Biochemist: What is the starting design, and how does it sit on Mobile mystery protein A?

Target: MRNKQKLLIEQLDQKLRPFSEARKVPIPERGWIHTIRTALNMTMAQLGTQLNITRQGVKNIEVSEANGRITLNSLKDVAHAMDLKLVYALVPVDGTINDLIQLKAEKLAKKIVLRTNQNMKLENQGIGDEKIEKTIKELADEIKREMRRSLWD

Starting binder: NSDIEIIRLEIRALIYFLTMYLNMMDENEGDPEMTRKLERMYEKALRQLHENMRELERLEAEEEEEEEEQ

Modelled complex:
Amino acid sequence: MRNKQKLLIEQLDQKLRPFSEARKVPIPERGWIHTIRTALNMTMAQLGTQLNITRQGVKNIEVSEANGRITLNSLKDVAHAMDLKLVYALVPVDGTINDLIQLKAEKLAKKIVLRTNQNMKLENQGIGDEKIEKTIKELADEIKREMRRSLWD
Amino acid sequence: NSDIEIIRLEIRALIYFLTMYLNMMDENEGDPEMTRKLERMYEKALRQLHENMRELERLEAEEEEEEEEQ
Repeated sequence: MRNKQKLLIEQLDQKLRPFSEARKVPIPERGWIHTIRTALNMTMAQLGTQLNITRQGVKNIEVSEANGRITLNSLKDVAHAMDLKLVYALVPVDGTINDLIQLKAEKLAKKIVLRTNQNMKLENQGIGDEKIEKTIKELADEIKREMRRSLWD
Repeated sequence: NSDIEIIRLEIRALIYFLTMYLNMMDENEGDPEMTRKLERMYEKALRQLHENMRELERLEAEEEEEEEEQ
């Protein structure tokens, strides 16, 4: 189970690697459809002809993208009409999916260790922060190896 | 079950604390006040460990019963 999950995460990170630089690219304020259409010197009427819709329909689509209300199917259809391919992914804000899991495991381990330490706080007087941090790291390593659902609680 | 997972992690944390106290007793050989404090901490952690182990057994039995009823 744990080794299978680790392999899946490694394969996912490999698949997501081409998208890592894309997370730095701002989406144009007027949307990609408008930006690319105008760069190609294509009128809304010409794109409408390819989509079998009116000029106003194309304007509505471009507004819909800019407002974040457009569907993935609509984006795919417009891209196809322009001889383009829609590509997309969900990527971590920073680093890899493996890094995300590590961060969650460390957060959970810290919560558990500090809560356990708090329950015994008068008895742990005189224990250095270094020893507590080592315990947190050791527990985090176990949490990551087991890949338990409690990571996401 | 999330409760079972949390209790297992607490048990692991307590085992790490028990090991830490034993090592500190060795490191503080010759300091009877510190050694006595560490022994009290060890005993408290051991009691908590046994309580958590009993609670884990209770929850696992409860989960097994629920699975058989389904």

Structural biologist: All structures and effects here are computed, with no binding measurements behind them. The minibinder has 70 residues, so residues numbered above 100 are the target's.

Its first helix makes most of the contacts. Leu9 lies against the target's Leu108, Ile112 and Ile143, and Phe17 against Thr116, Asn117, Met120 and Ile132. Salt bridges join Glu5 to Arg148, Glu10 to Arg115, Arg12 to Glu142 and Glu27 to Lys131. The second helix meets the target's Met120 and the following loop.

Biochemist: What does M41Y do in the second helix?

Structural biologist: Computed binding hardly changes. Met41 touches the target loop at Glu123, Asn124 and Ile127, while tyrosine touches Leu122 and hydrogen-bonds to the Glu123 backbone. This looks like an even trade, and the starting design stays.

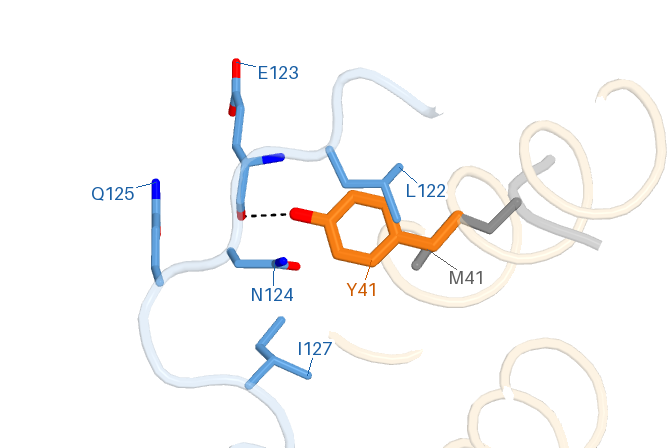
M41Y beside target Leu122, Glu123 and Ile127, with the old side chain gray, the new one orange and target residues blue. Each close-up shows one of several predicted models, with close polar atoms joined by dashes; the text counts only contacts that most of the models share.

Biochemist: And I6E/L9I in the first helix?

Structural biologist: The pair is predicted to strengthen binding and becomes the best design so far. Position 6 trades contact with Ile112 for salt bridges to Lys111 and Arg115. Ile9 keeps leucine's partners and adds Leu139 and Arg148. Charge pairing, fuller packing or both could be responsible.

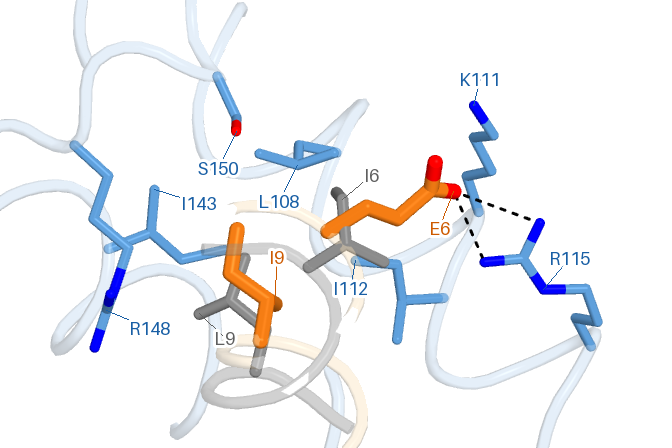
I6E/L9I with target Lys111, Ile112, Arg115 and Ile143.

Biochemist: What about adding a hydroxyl with F17Y?

Structural biologist: Computed binding drops sharply, so phenylalanine stays. Its ring sits among the target's Val113, Thr116, Asn117 and Ile132, whereas the tyrosine design cannot be placed reliably. The site may lack room or a hydrogen-bond partner for the hydroxyl.

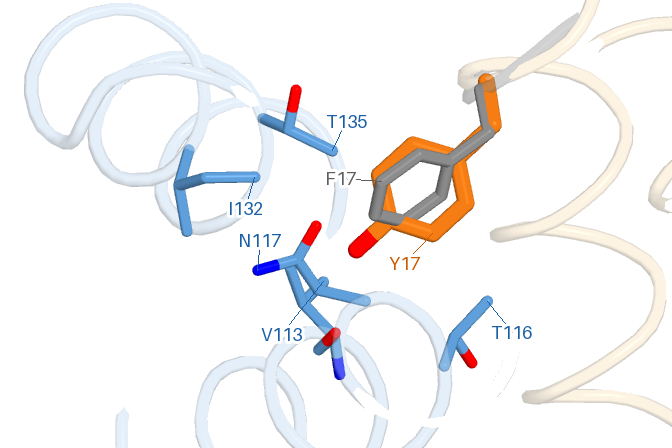
F17Y laid onto the earlier design's pose, near target Val113, Thr116, Asn117 and Ile132.

Biochemist: How does R8H/L14F fare?

Structural biologist: It is predicted to weaken binding and is set aside. Position 8 only grazes Arg148 either way. Leu14 touches Thr116 and Met120, but phenylalanine keeps only Thr116, and the second helix's contacts shift. The ring may fit less well, though neither swap is isolated.

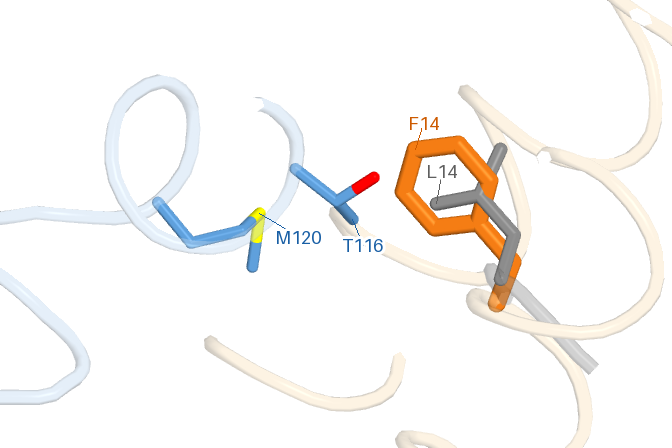
L14F beside target Thr116 and Met120.

Biochemist: What happens with E5D/Y16L?

Structural biologist: Computed binding goes up, and both swaps carry forward. Asp5 retains the Arg148 salt bridge, nestles against that residue and adds hydrogen bonds to the Arg149 and Ser150 backbone. Leu16 keeps tyrosine's contacts with Thr135, Glu138 and Leu139 but loses its hydrogen bond to Glu142, which therefore seems dispensable.

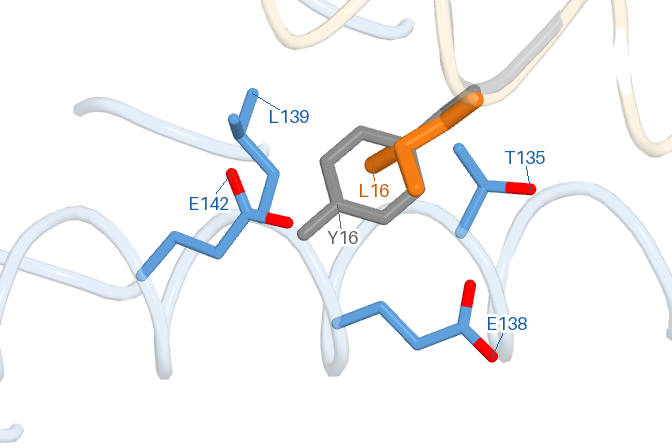
Y16L facing target Thr135, Glu138, Leu139 and Glu142.

Biochemist: And I9L/R12E?

Structural biologist: Predicted binding falls, so neither is kept. Arg12 pairs with Glu142, whereas glutamate faces the negative Glu142 and Glu146. It also pairs with Arg148, while Asp5 loses that bridge, and Leu9 gives up Leu139. Repulsion and poorer packing may both contribute.

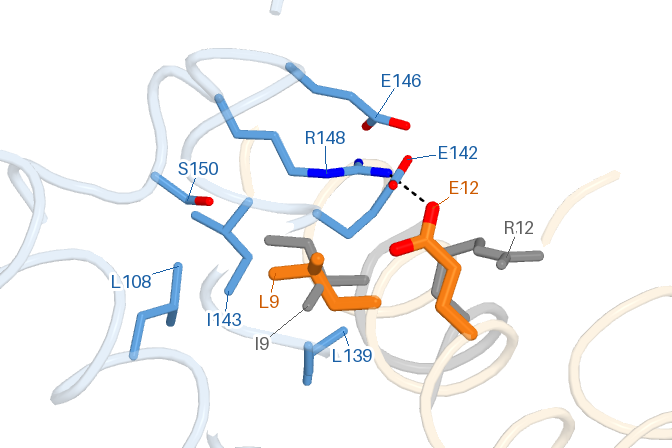
I9L/R12E among target Leu139, Glu142, Glu146 and Arg148.

Biochemist: What does E6M/M24R give?

Structural biologist: Weaker predicted binding than the best design so far. Met6 exchanges the Arg115 salt bridge for contact with Leu108 and Ile112. Arg24 hydrogen-bonds to the Gly126 backbone, but both it and Met41 lose Ile127. The new contacts apparently fail to repay those losses.

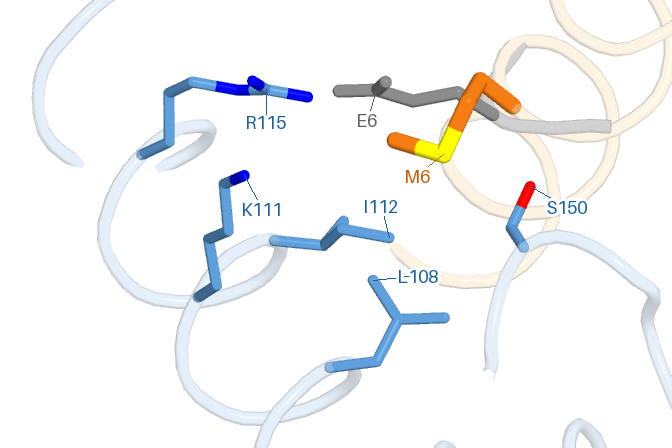
E6M near target Leu108, Ile112 and Arg115.

Biochemist: How about M20Q/Y21L?

Structural biologist: Computed binding goes down steeply. Met20 rests on Ile127 and Lys131, while the more polar glutamine keeps only Lys131. Leu21 still reaches Ile127, with less bulk than tyrosine. Reduced nonpolar cover there is a plausible cause, though the contacts hardly explain so large a drop.

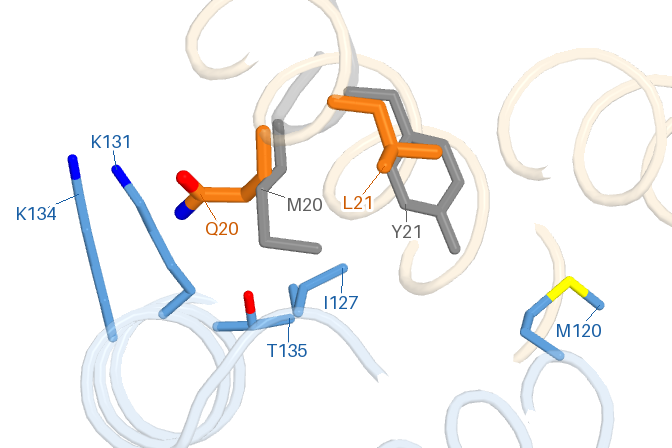
M20Q/Y21L around target Ile127 and Lys131.

Biochemist: What about reversing a charge with R8E?

Structural biologist: That is predicted to strengthen binding, making this the best design so far. Arg8 puts a positive charge beside the target's Arg148, and glutamate forms a salt bridge there instead. With no other contact changing, replacing repulsion with attraction is the likely reason.

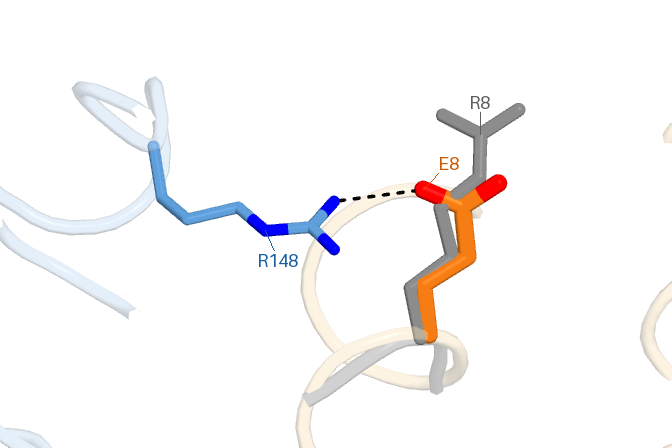
R8E beside target Arg148.

Biochemist: And Q48F in the second helix?

Structural biologist: Predicted binding stays about level, so Gln48 remains. Both side chains touch Met120, and the ring adds Asn119. Elsewhere, Phe17 gains Met120 but loses Thr135, which may offset any benefit.

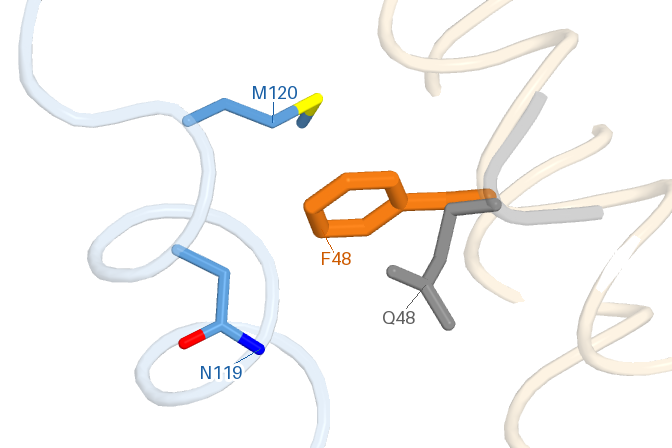
Q48F next to target Asn119 and Met120.

Biochemist: What comes of D5F/L16R?

Structural biologist: Computed binding declines. Phe5 reaches Leu108 and Leu151 but forfeits aspartate's salt bridge and hydrogen bonds. Arg16 pairs with Glu138 and Glu142 while losing leucine's contact with Leu139. Either loss could outweigh the gains.

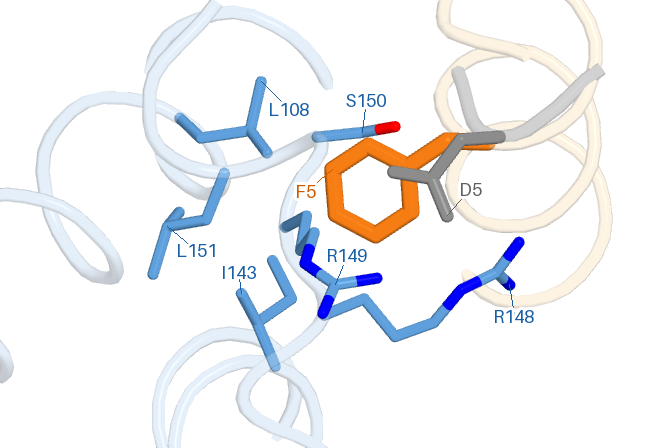
D5F among target Leu108, Arg148, Ser150 and Leu151.

Biochemist: And A13V/M41R?

Structural biologist: This design is predicted to weaken binding. Ala13 only brushes the target, while valine presses against Ile112, Val113, Thr116 and Leu139. Leu16 loses Glu138 and Leu139, suggesting crowding. Arg41 also trades Leu122 for Lys121 and a hydrogen bond to the Gln125 backbone, so the cause is uncertain.

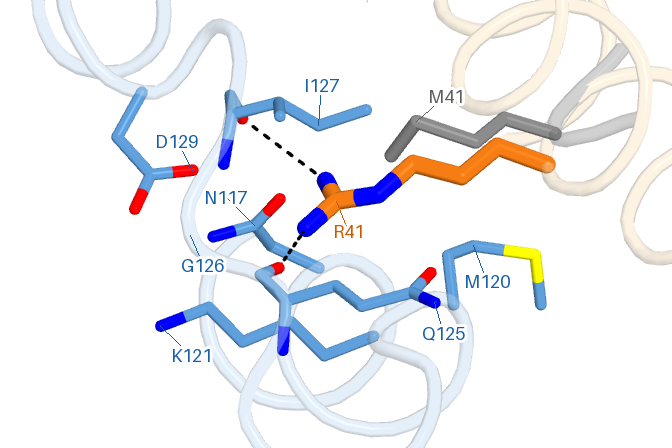
M41R near target Lys121, Gln125 and Ile127.

Biochemist: How does T19R/Y21F compare?

Structural biologist: Computed binding is much the same, and neither swap is adopted. Thr19 has no lasting target contact, and arginine merely skims Glu138. Phe21 keeps Ile127 and adds Leu122, so the tyrosine hydroxyl appears unnecessary here.

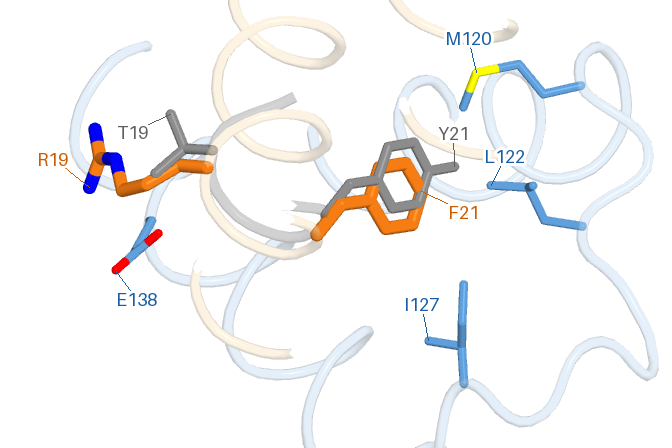
T19R/Y21F with target Leu122, Ile127 and Glu138.

Biochemist: What does K44V do?

Structural biologist: It leaves predicted binding essentially unchanged, so lysine stays. Valine keeps the Met120 contact and adds Leu122, but loses the hydrogen bond to the Asn119 backbone. These changes seem to balance.

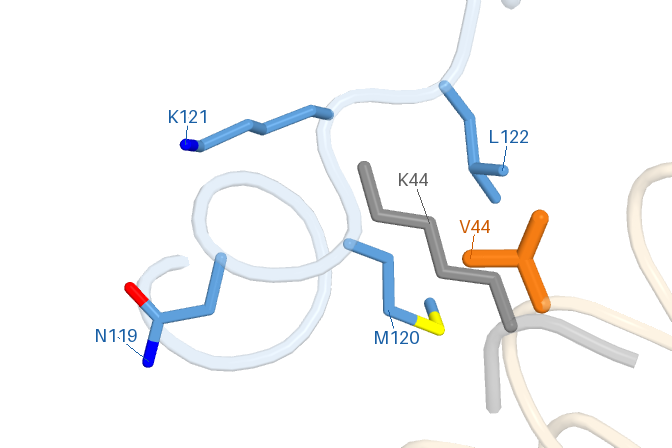
K44V beside target Asn119, Met120 and Leu122.

Biochemist: And L16H/M20D?

Structural biologist: Binding is predicted to weaken greatly. His16 hydrogen-bonds to Glu138 and Glu142, and Asp20 to Thr135. However, position 16 loses Leu139, and both position 20 and Tyr21 lose Ile127. Polar groups must shed water to bind, so their hydrogen bonds may be poor substitutes for nonpolar packing.

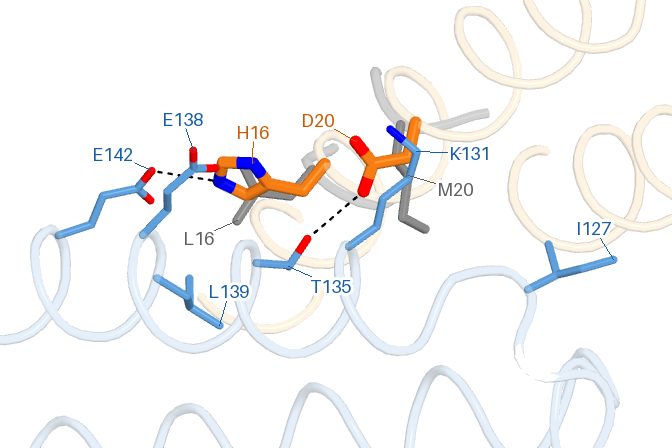
L16H/M20D facing target Ile127, Thr135, Glu138 and Leu139.

Biochemist: What about E8Q/I9L?

Structural biologist: Computed binding goes down. Gln8 replaces the Arg148 salt bridge with a hydrogen bond, and Leu9 gains Leu108 but again loses Leu139. Asp5 also loses its hydrogen bonds to the target backbone. Either swap could be responsible.

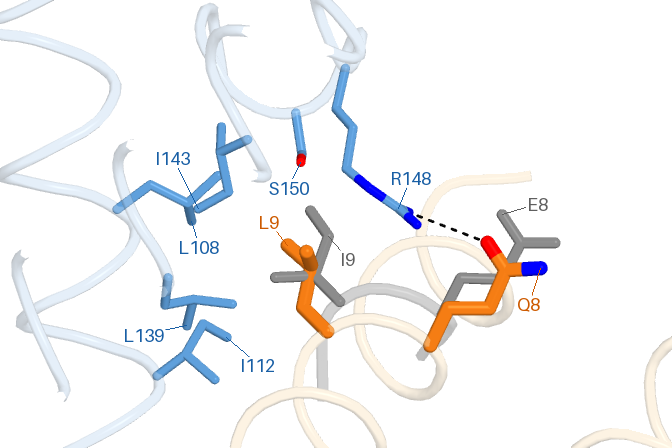
E8Q/I9L near target Leu108, Leu139 and Arg148.

Biochemist: How does E6A/A13K fare?

Structural biologist: Predicted binding falls a long way, and no trustworthy arrangement emerges. Alanine cannot make Glu6's salt bridge to Arg115, and lysine would bring a long, charged chain close to Ile112, Thr116 and Leu139. Both explanations are inferred from the earlier structure.

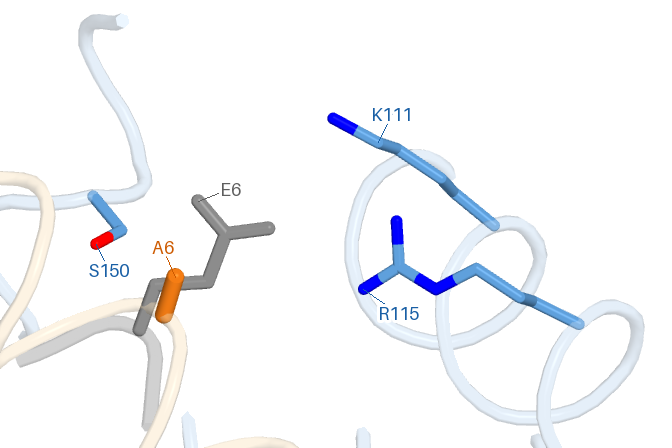
E6A laid onto the earlier design's pose, near target Lys111 and Arg115.

Biochemist: And D5E/F17M?

Structural biologist: Together they are predicted to weaken binding. Glu5 keeps aspartate's contacts, but Met17 touches only Thr116 and Met120, giving up Val113, Asn117, Ile132 and Thr135. That points toward the missing ring, without proving it.

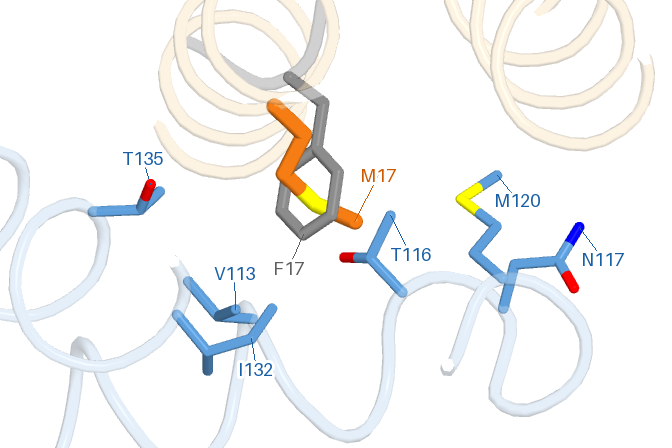
F17M among target Val113, Thr116, Met120 and Ile132.

Biochemist: What happens with M41V?

Structural biologist: Computed binding holds roughly steady, and methionine stays. Valine touches Met120 instead of Leu122 and Ile127. As with tyrosine earlier, this position seems able to change partners at little cost.

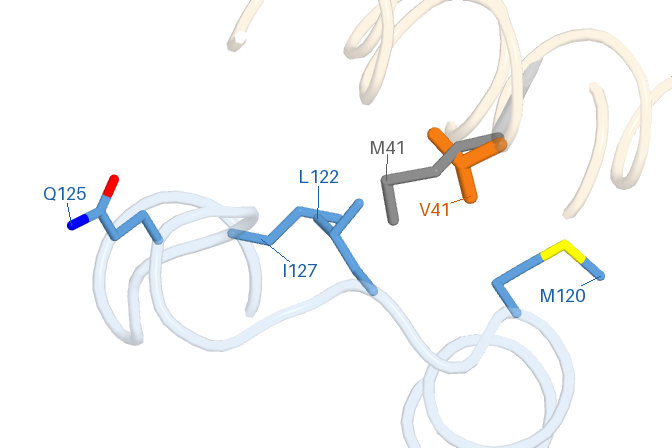
M41V beside target Met120, Leu122 and Ile127.

Biochemist: Which design is best overall?

Structural biologist: The one carrying E5D/I6E/R8E/L9I/Y16L. It is predicted to bind far more strongly than the start, and its interface is modelled with confidence.

Final binder: NSDIDEIEIEIRALILFLTMYLNMMDENEGDPEMTRKLERMYEKALRQLHENMRELERLEAEEEEEEEEQ

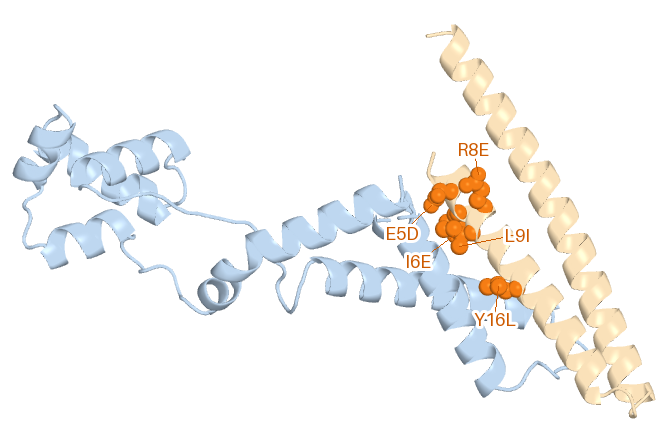
The final complex, with the target pale blue, the binder pale orange and the E5D/I6E/R8E/L9I/Y16L side chains as orange spheres.

Biochemist: So what does this target want from a binder?

Structural biologist: The predictions favor a first helix that begins acidic, with Asp5 and Glu8 facing the target's Arg148, and Glu6 and Glu10 facing Arg115. Arg12 then complements Glu142. Of the retained swaps, only R8E shows its benefit alone.

They also favor a closely fitted nonpolar face: Ile9 and Leu16 against Leu139, Phe17 between Val113 and Ile132, and Met20, an aromatic residue at 21 and Met24 over Ile127. Second-helix positions 41, 44 and 48 appear more tolerant.

The clearest thing to avoid is tyrosine at 17. The paired swaps also argue, less directly, against bulk at 13, an acid at 12 and polar replacements for Leu16 or Met20, even when these add hydrogen bonds or salt bridges.